# Fitting a Minibinder to an Excisionase Family Protein

A protein surface that mixes charged side chains, nonpolar side chains and exposed backbone poses a difficult chemical problem. A partner must displace water from all three and compensate for the hydrogen bonds lost with it. The target here, an excisionase family DNA-binding protein from Mycobacteriaceae, presented such a surface to a 90-residue minibinder.

Target sequence: MGKKITVREVVNTYGIGERTVRRYIADGRLTAYRMGPRLIRLDAEQVEQELIGDPVRGSHDCSA

Starting binder: HIEAAERFVRSPGAVATVRAITRRLIALVPDSPALRSEARDTGNDAINLIRLIQGDREGEISRRQRRIKIRLFIKAFAYLRKKIRRHLAQ

Predicted starting complex, target first:
């Protein structure tokens, strides 16, 4: 697990709207972690993989 | 294809093309405010990216960062199209 970042940091890094980020979280396209009642964080490395990562090119190609 | 997408983003008609695509996608889902909103957001994000890249005449954005953002744009539309197809198949 990499560095914990905020929704705003995702917005700034990737240039997508906050509503888009929150929608992706709700859809399960982005993984968010609840750190308190109304406090969420994301993992910087996981976000990169989920948004722009290629399909895994390593050994995962053996699916199922 | 990333190379074709890089050429497209730099083309003078890129913003207009994204707007047209976005309007067409919105028209496919008149019964879903959520999908219409997502399509609008996706199109606006892409237009902002195109304008950022086209306005960077001095090369402040590295080629690596430009390609990353373009991949995001490609994947965002692919994801949106998939959601719309599922909606229409129901």
């Amino acid at each position: 697990m990499g560095k914990k970042i905020t929704v705003r940091e995702v917005v700034n890094t990737y240039g997508i709207g906050e509503r888009t980020v929150r929608r992706y979280i709700a859809d399960g396209r982005l993984t968010a972690y609840r750190m308190g009642p109304r406090l969420i964080r994301l993992d910087a490395e996981q976000v990169e993989q989920e948004l722009i990562g290629d399909p895994v090119r390593g050994s995962h190609d053996c699916s199922a | 294809h990333i190379e074709a997408a890089e050429r497209f983003v730099r083309s003078p008609g890129a913003v207009a093309t994204v707007r047209a695509i976005t309007r067409r996608l919105i028209a496919l889902v008149p019964d879903s405010p959520a999908l219409r909103s997502e399509a609008r957001d996706t199109g606006n994000d892409a237009i902002n990216l195109i304008r950022l890249i086209q306005g960077d005449r001095e090369g402040e954005i590295s080629r690596r960062q430009r390609r990353i953002k373009i991949r995001l744009f490609i994947k965002a539309f692919a994801y949106l199209r998939k959601k719309i197809r599922r909606h229409l198949a129901q």

All structures, and all judgments of whether binding rose, fell or held, were computed rather than measured.

In the starting model, binder helix 3 lay against the target between Ile16 and Arg23. Helix 4 ran past target Tyr14, Leu51 and Ile52 toward Tyr24, Asp27 and Arg29. Each trial mutated the running best and was compared with it, and mutations were carried forward only when predicted binding improved.

## A binder loop and the polar contacts

Trial 1 changed isoleucine 61 to leucine in a binder loop that made no steady contact with the target. What followed for predicted binding was no net effect. Leucine made no lasting contact either, which probably explains why exchanging these isomers mattered little.

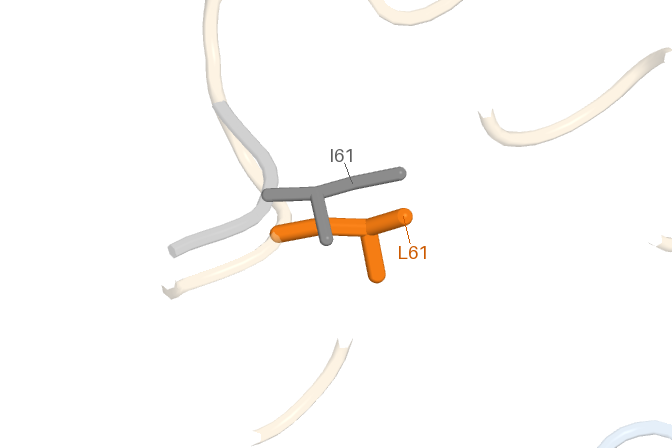
Isoleucine 61 to leucine, with the old side chain gray and the new one orange; target residues, blue in the close-ups, are too distant to appear here. Here and below, any dashes link polar atoms that lie close in one sampled model; a bond that most other predictions lack is treated as absent in the text.

Trial 2 changed tyrosine 79 to histidine. The tyrosine had rested against target Tyr24 and Arg29 and formed a hydrogen bond with Asp27. The variant was predicted to bind about as well as the starting design. Histidine gave up the Tyr24 and Asp27 contacts but both packed against and hydrogen-bonded to Arg29. Together with small shifts elsewhere, this may have amounted to an even trade.

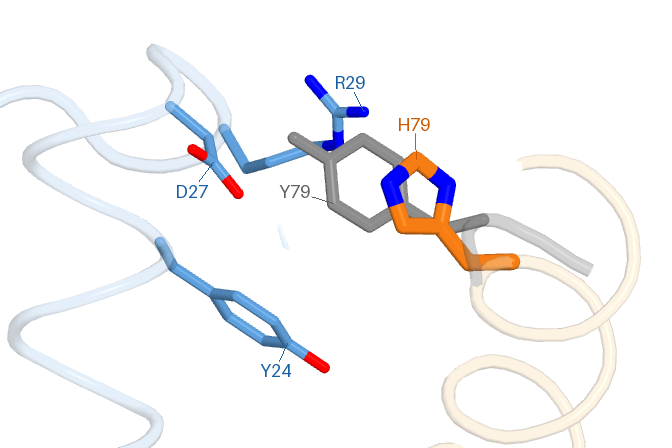
Tyrosine 79 to histidine, beside target Tyr24, Asp27 and Arg29.

Trial 3 combined aspartate 45 to serine with arginine 71 to lysine. The aspartate had touched target Ile16 and hydrogen-bonded to Thr20 and the Gly17 backbone, while the arginine had lain against target Ile52 and formed a salt bridge with Asp54. Predicted affinity worsened. The variant could not be placed reliably on the target. Serine may have been too short to reach both hydrogen-bond partners, but the two mutations were not tested separately.

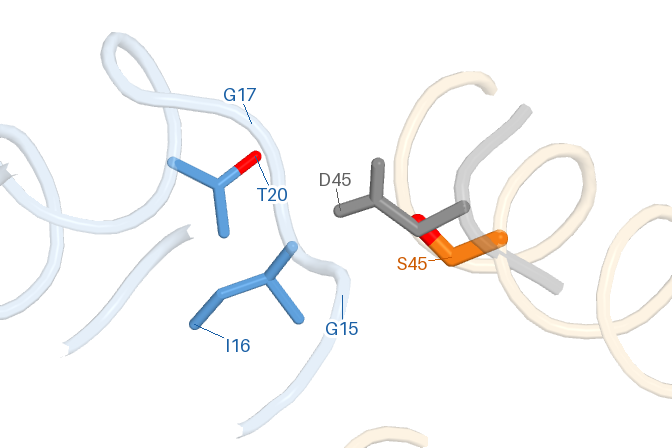
Aspartate 45 to serine, with target Gly15, Ile16, Gly17 and Thr20.

## The middle of helix 4

Trial 4 changed phenylalanine 73 to asparagine, replacing a ring that had no persistent target contact. The mutation was predicted to favor complex formation, and the variant became the running best. Asn73 made no steady contact itself. Binder Lys69, however, gained contacts with target Tyr14 and the Asn12 backbone, and binder Asp41 settled against target Arg19, while binder Leu72 and Lys75 lost contacts. The helix may have seated differently, but the contacts did not clearly explain the gain.

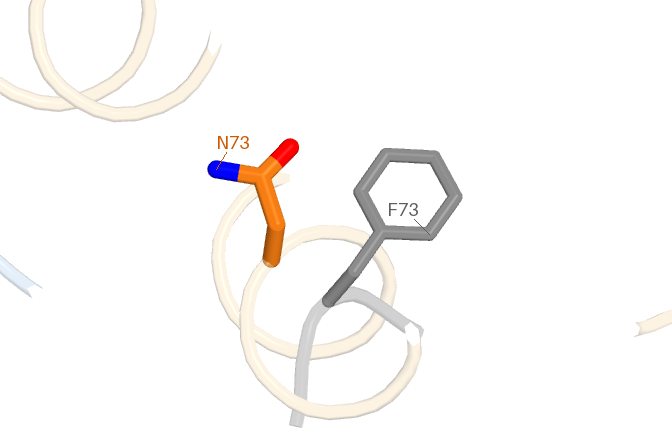
Phenylalanine 73 to asparagine, with no target residue near enough to draw.

Trial 5 paired glutamate 38 to aspartate with leucine 72 to lysine. The glutamate had leaned on target Arg23, and the leucine on target Tyr14 and Leu51. The variant showed far poorer predicted binding and had no dependable bound structure. Burying a lysine charge among nonpolar side chains was a plausible cause, although shortening residue 38 could have contributed.

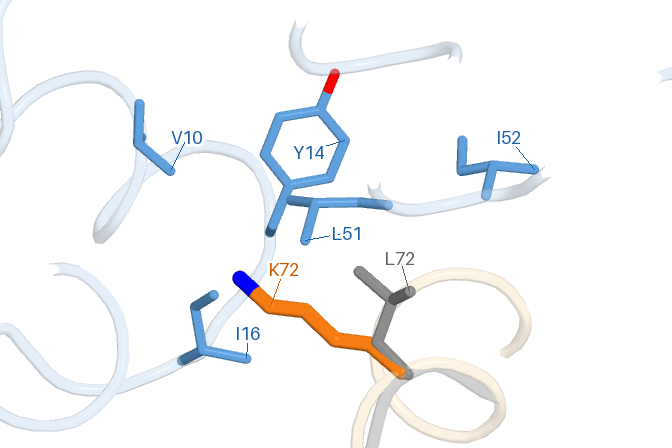
Leucine 72 to lysine, laid onto the earlier design's pose among target Val10, Tyr14, Ile16, Leu51 and Ile52.

Trial 6 changed alanine 76 to phenylalanine, where the methyl group had only grazed target Tyr24. Relative to the running best, the mutation was computed to be highly detrimental to binding. The new ring reached target Ile16, and binder Arg64 gained a salt bridge with target Glu48, but binder Lys69 lost its contact with target Gly15. The ring probably needed more room than the site offered, so that new contacts came at the expense of overall fit.

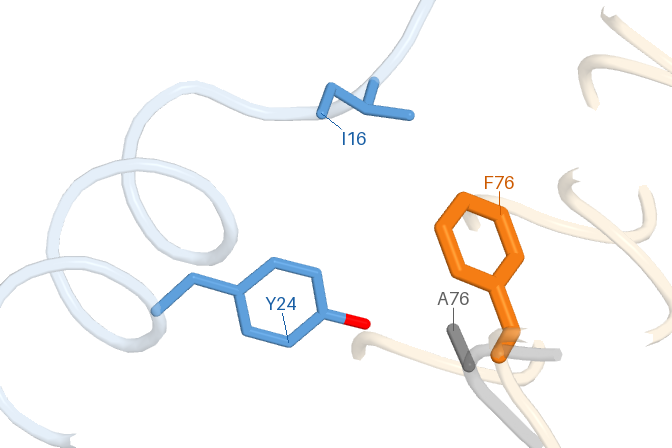
Alanine 76 to phenylalanine, near target Ile16 and Tyr24.

Trial 7 changed the same alanine 76 to valine, along with arginine 10 to lysine at a helix 1 position without steady target contact. The predicted result was no net change in binding. Lys10 remained unengaged, Val76 packed against target Tyr24, and binder Leu72 regained target Ile16. Position 76 thus appeared to accommodate a small branched side chain, though not an aromatic ring.

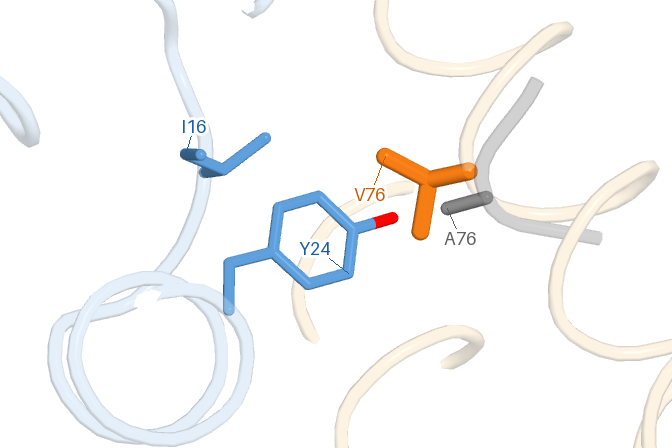
Alanine 76 to valine, near target Ile16 and Tyr24.

Trial 8 changed lysine 69 to glutamate. The lysine had hydrogen-bonded to the backbone of target Asn12 and Thr13 and lain across Tyr14 and Gly15. This variant was predicted to bind far worse, and no reliable complex emerged. Backbone carbonyls at the end of a helix carry partial negative charge and welcome a donor such as lysine. Glutamate cannot donate those hydrogen bonds and was probably repelled.

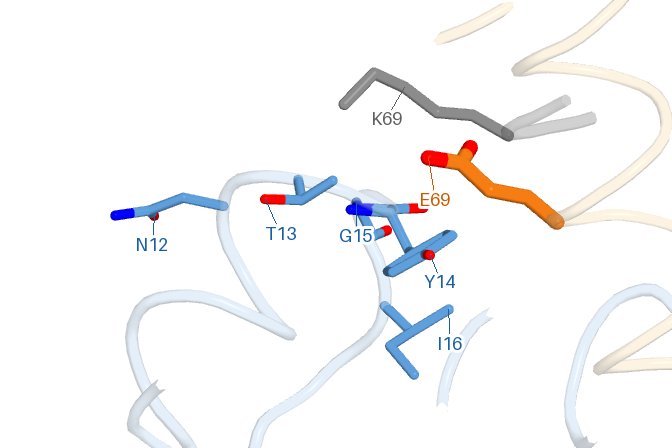
Lysine 69 to glutamate, beside the target segment from Asn12 to Ile16.

## Helix 3 and the contact face of helix 4

Trial 9 combined glutamate 38 to arginine with isoleucine 68 to glutamate. The original residues had packed against target Arg23 and Ile52, respectively. Computed affinity fell sharply, leaving the binder's placement uncertain. Arg38 might have repelled target Arg23, and Glu68 might have put a charge into a nonpolar contact. Either or both could account for the loss.

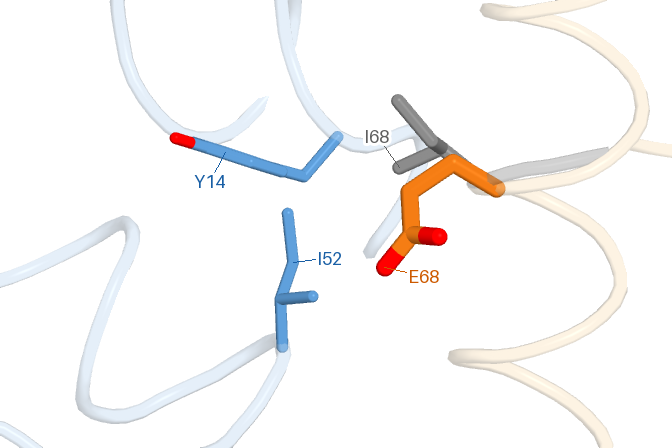
Isoleucine 68 to glutamate, superimposed on the earlier design's pose with target Tyr14 and Ile52.

Trial 10 changed serine 37 to asparagine and lysine 75 to glutamate. The serine had brushed target Arg19 and Arg23, and the lysine had lightly touched target Leu51 and Ile52. The pair was expected to leave complex formation essentially unaffected. Both new side chains stayed at the margin, while binder Arg71 and Leu72 gained contacts with target Ile52. Tolerance of the charge reversal suggested that position 75 did not need to be positive.

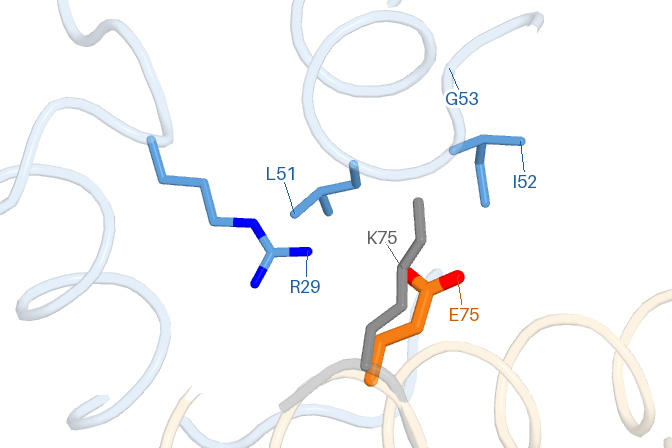
Lysine 75 to glutamate, with target Arg29, Leu51, Ile52 and Gly53.

Trial 11 changed the marginal serine 37 to arginine and aspartate 45 to leucine, replacing the hydrogen-bond partner of target Gly17 and Thr20. The variant showed much poorer modelled binding, with no trustworthy arrangement of the two chains. A leucine side chain cannot accept hydrogen bonds, and Arg37 would have approached two target arginines. Both variants lacking Asp45 had now fared worse, which implicated the carboxylate without isolating it.

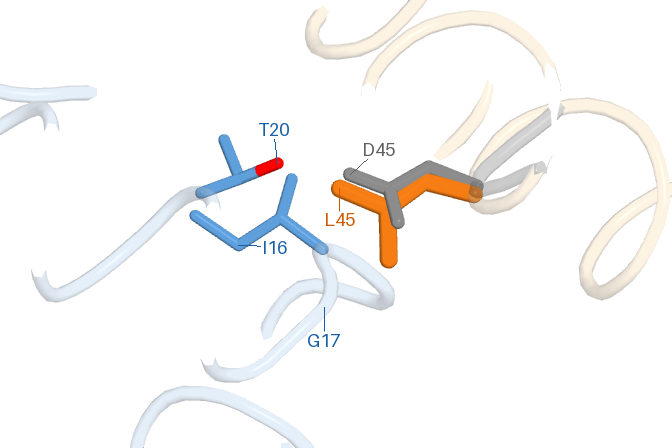
Aspartate 45 to leucine, laid onto the earlier design's pose beside target Ile16, Gly17 and Thr20.

Trial 12 paired aspartate 41 to tyrosine with lysine 75 to isoleucine. The aspartate had formed salt bridges with target Arg19 and Arg23, whereas the lysine had only skimmed target Leu51 and Ile52. The combination was predicted to be strongly detrimental relative to the running best. Its contacts could not be assigned with confidence. Loss of the salt bridges seemed the likelier cause, since position 75 had already tolerated a substitution.

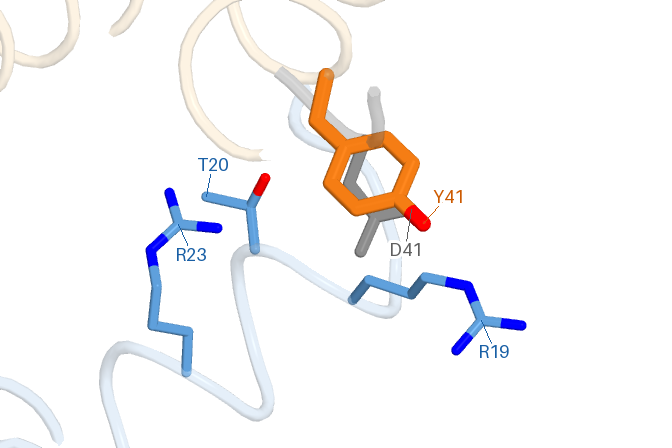
Aspartate 41 to tyrosine, with target Arg19, Thr20 and Arg23.

Trial 13 changed lysine 69 to alanine and leucine 72 to aspartate. The lysine had held the target backbone at Asn12 and Thr13, and the leucine had met target Tyr14 and Leu51. What followed was a severe impairment of predicted binding, without a well-defined complex. Alanine removed a side-chain hydrogen-bond donor, and aspartate presumably resisted burial, but the share of each was unknown.

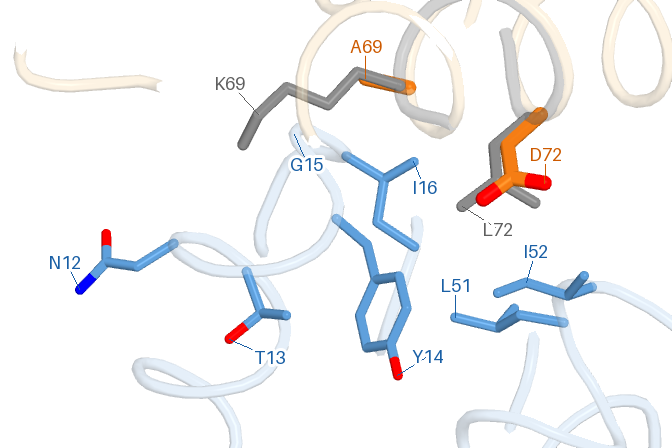
Leucine 72 to aspartate and lysine 69 to alanine, laid onto the earlier design's pose with target Asn12 through Ile16, Leu51 and Ile52.

Trial 14 changed serine 37 to alanine and lysine 75 to leucine. Both old residues had made only glancing contacts, the serine with target Arg19 and Arg23 and the lysine with target Leu51 and Ile52. The variant was predicted to bind better and became the running best, retaining Asn73. The new side chains still touched the target only lightly, but binder Asn73 now hydrogen-bonded to the backbone of target Gly15. Alanine and leucine both favor helices and may have steadied the binding face, although neither could be credited alone.

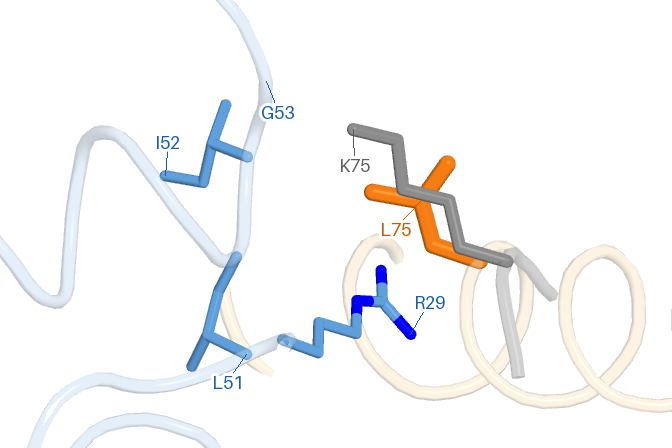
Lysine 75 to leucine, near target Arg29, Leu51, Ile52 and Gly53.

## Along the length of helix 4

Trial 15 combined isoleucine 68 to alanine with leucine 72 to arginine. Both original residues had rested on target Tyr14, and the leucine also on Leu51. Predicted affinity worsened greatly, and no binding geometry could be trusted. Alanine probably surrendered nonpolar packing while arginine added bulk and charge. Lysine, aspartate and arginine at position 72 had each accompanied a large loss, though always with another mutation.

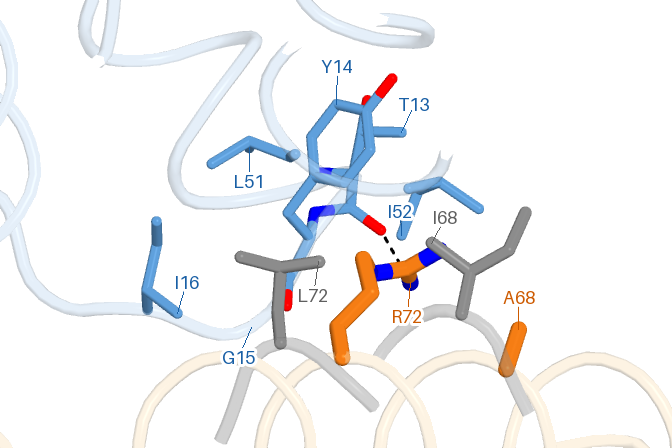
Leucine 72 to arginine and isoleucine 68 to alanine, with target Thr13 through Ile16, Leu51 and Ile52.

Trial 16 changed lysine 82 to arginine at a position lacking any stable target contact. The calculation suggested that complex formation was unaffected. Arginine kept the charge and likewise found no partner, which fitted the outcome, although binder Leu72 picked up a contact with target Ile52.

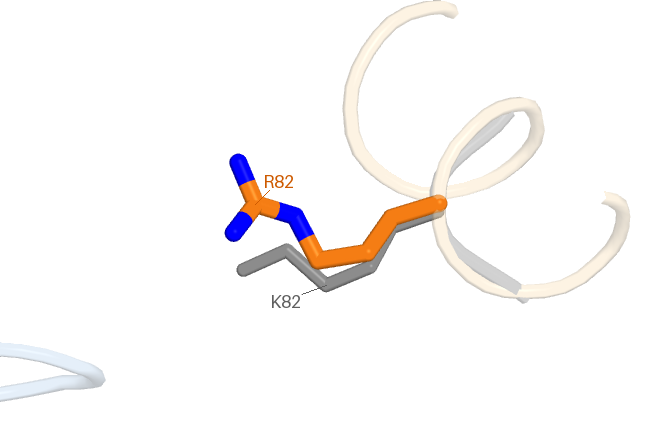
Lysine 82 to arginine, with the old binder laid onto the new pose and no target residue close enough to show.

Trial 17 changed leucine 72 to threonine, replacing a side chain that had packed against target Tyr14 and Leu51. The variant showed far better predicted binding and became the running best. Thr72 lay against target Tyr14 and Ile16. Binder Arg71 and Leu75 both closed onto target Ile52, with Arg71 also hydrogen-bonding to its backbone. Threonine is small and uncharged and retains a methyl group for packing, so it may have let the helix sit closer without the cost of burying a charge.

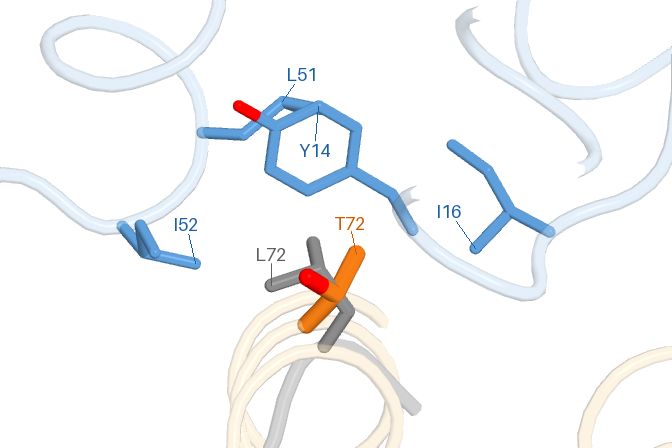
Leucine 72 to threonine, among target Tyr14, Ile16, Leu51 and Ile52.

Trial 18 changed tyrosine 79 to histidine in this new background, where the tyrosine still contacted target Tyr24, Asp27 and Arg29. Relative to the running best, the mutation was predicted to be neutral for binding. Histidine kept the packing against Tyr24 and Arg29 but lost the hydrogen bond to Asp27, suggesting again that this bond was dispensable.

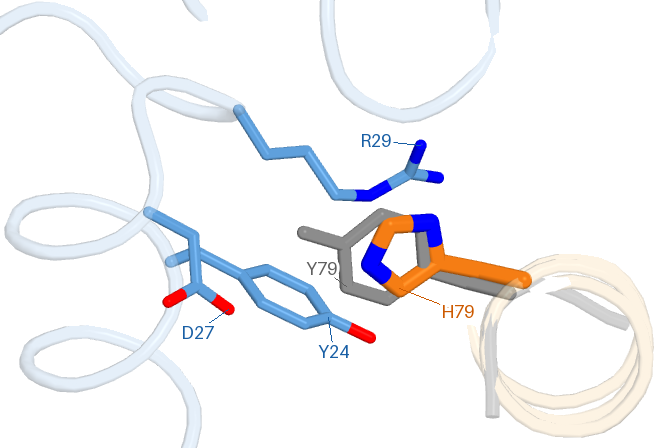
Tyrosine 79 to histidine, with target Tyr24, Asp27 and Arg29.

## The interface as a whole

The best design overall came from trial 17. It carried serine 37 to alanine, leucine 72 to threonine, phenylalanine 73 to asparagine and lysine 75 to leucine. Its interface was modelled with confidence, and its predicted binding was far better than that of the starting design.

Final binder: HIEAAERFVRSPGAVATVRAITRRLIALVPDSPALRAEARDTGNDAINLIRLIQGDREGEISRRQRRIKIRTNILAFAYLRKKIRRHLAQ

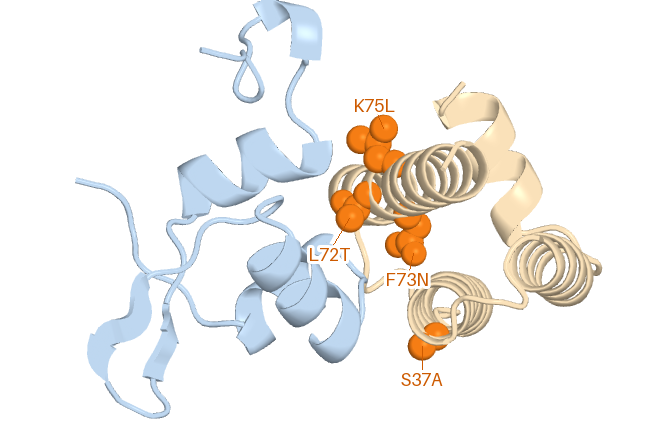
The final complex, with the target pale blue, the binder pale orange and the side chains that differ from the start shown as orange spheres.

On binder helix 3, the predictions favored aspartate at position 41, paired with target Arg19 and Arg23, and at position 45, accepting hydrogen bonds from target Gly17 and Thr20. Both preferences were inferred from double mutants, as was that for a nonpolar Ile68. Single mutations gave firmer support on helix 4 to Lys69, which met the target backbone at Asn12 and Thr13, and to the compact, uncharged Thr72 against target Tyr14 and Ile16.

Around these positions, the predictions preferred asparagine to phenylalanine at binder position 73 and favored Ala37 and Leu75 as a pair. They accepted alanine or valine at 76 and tyrosine or histidine at 79. The salt bridge from binder Lys83 to target Asp27 persisted but was never tested. The changes they disfavored were a negative charge at 69, a large ring at 76 and, less directly, a charge at 72, an acidic or truncated side chain at 68, and the loss of Asp41 or Asp45.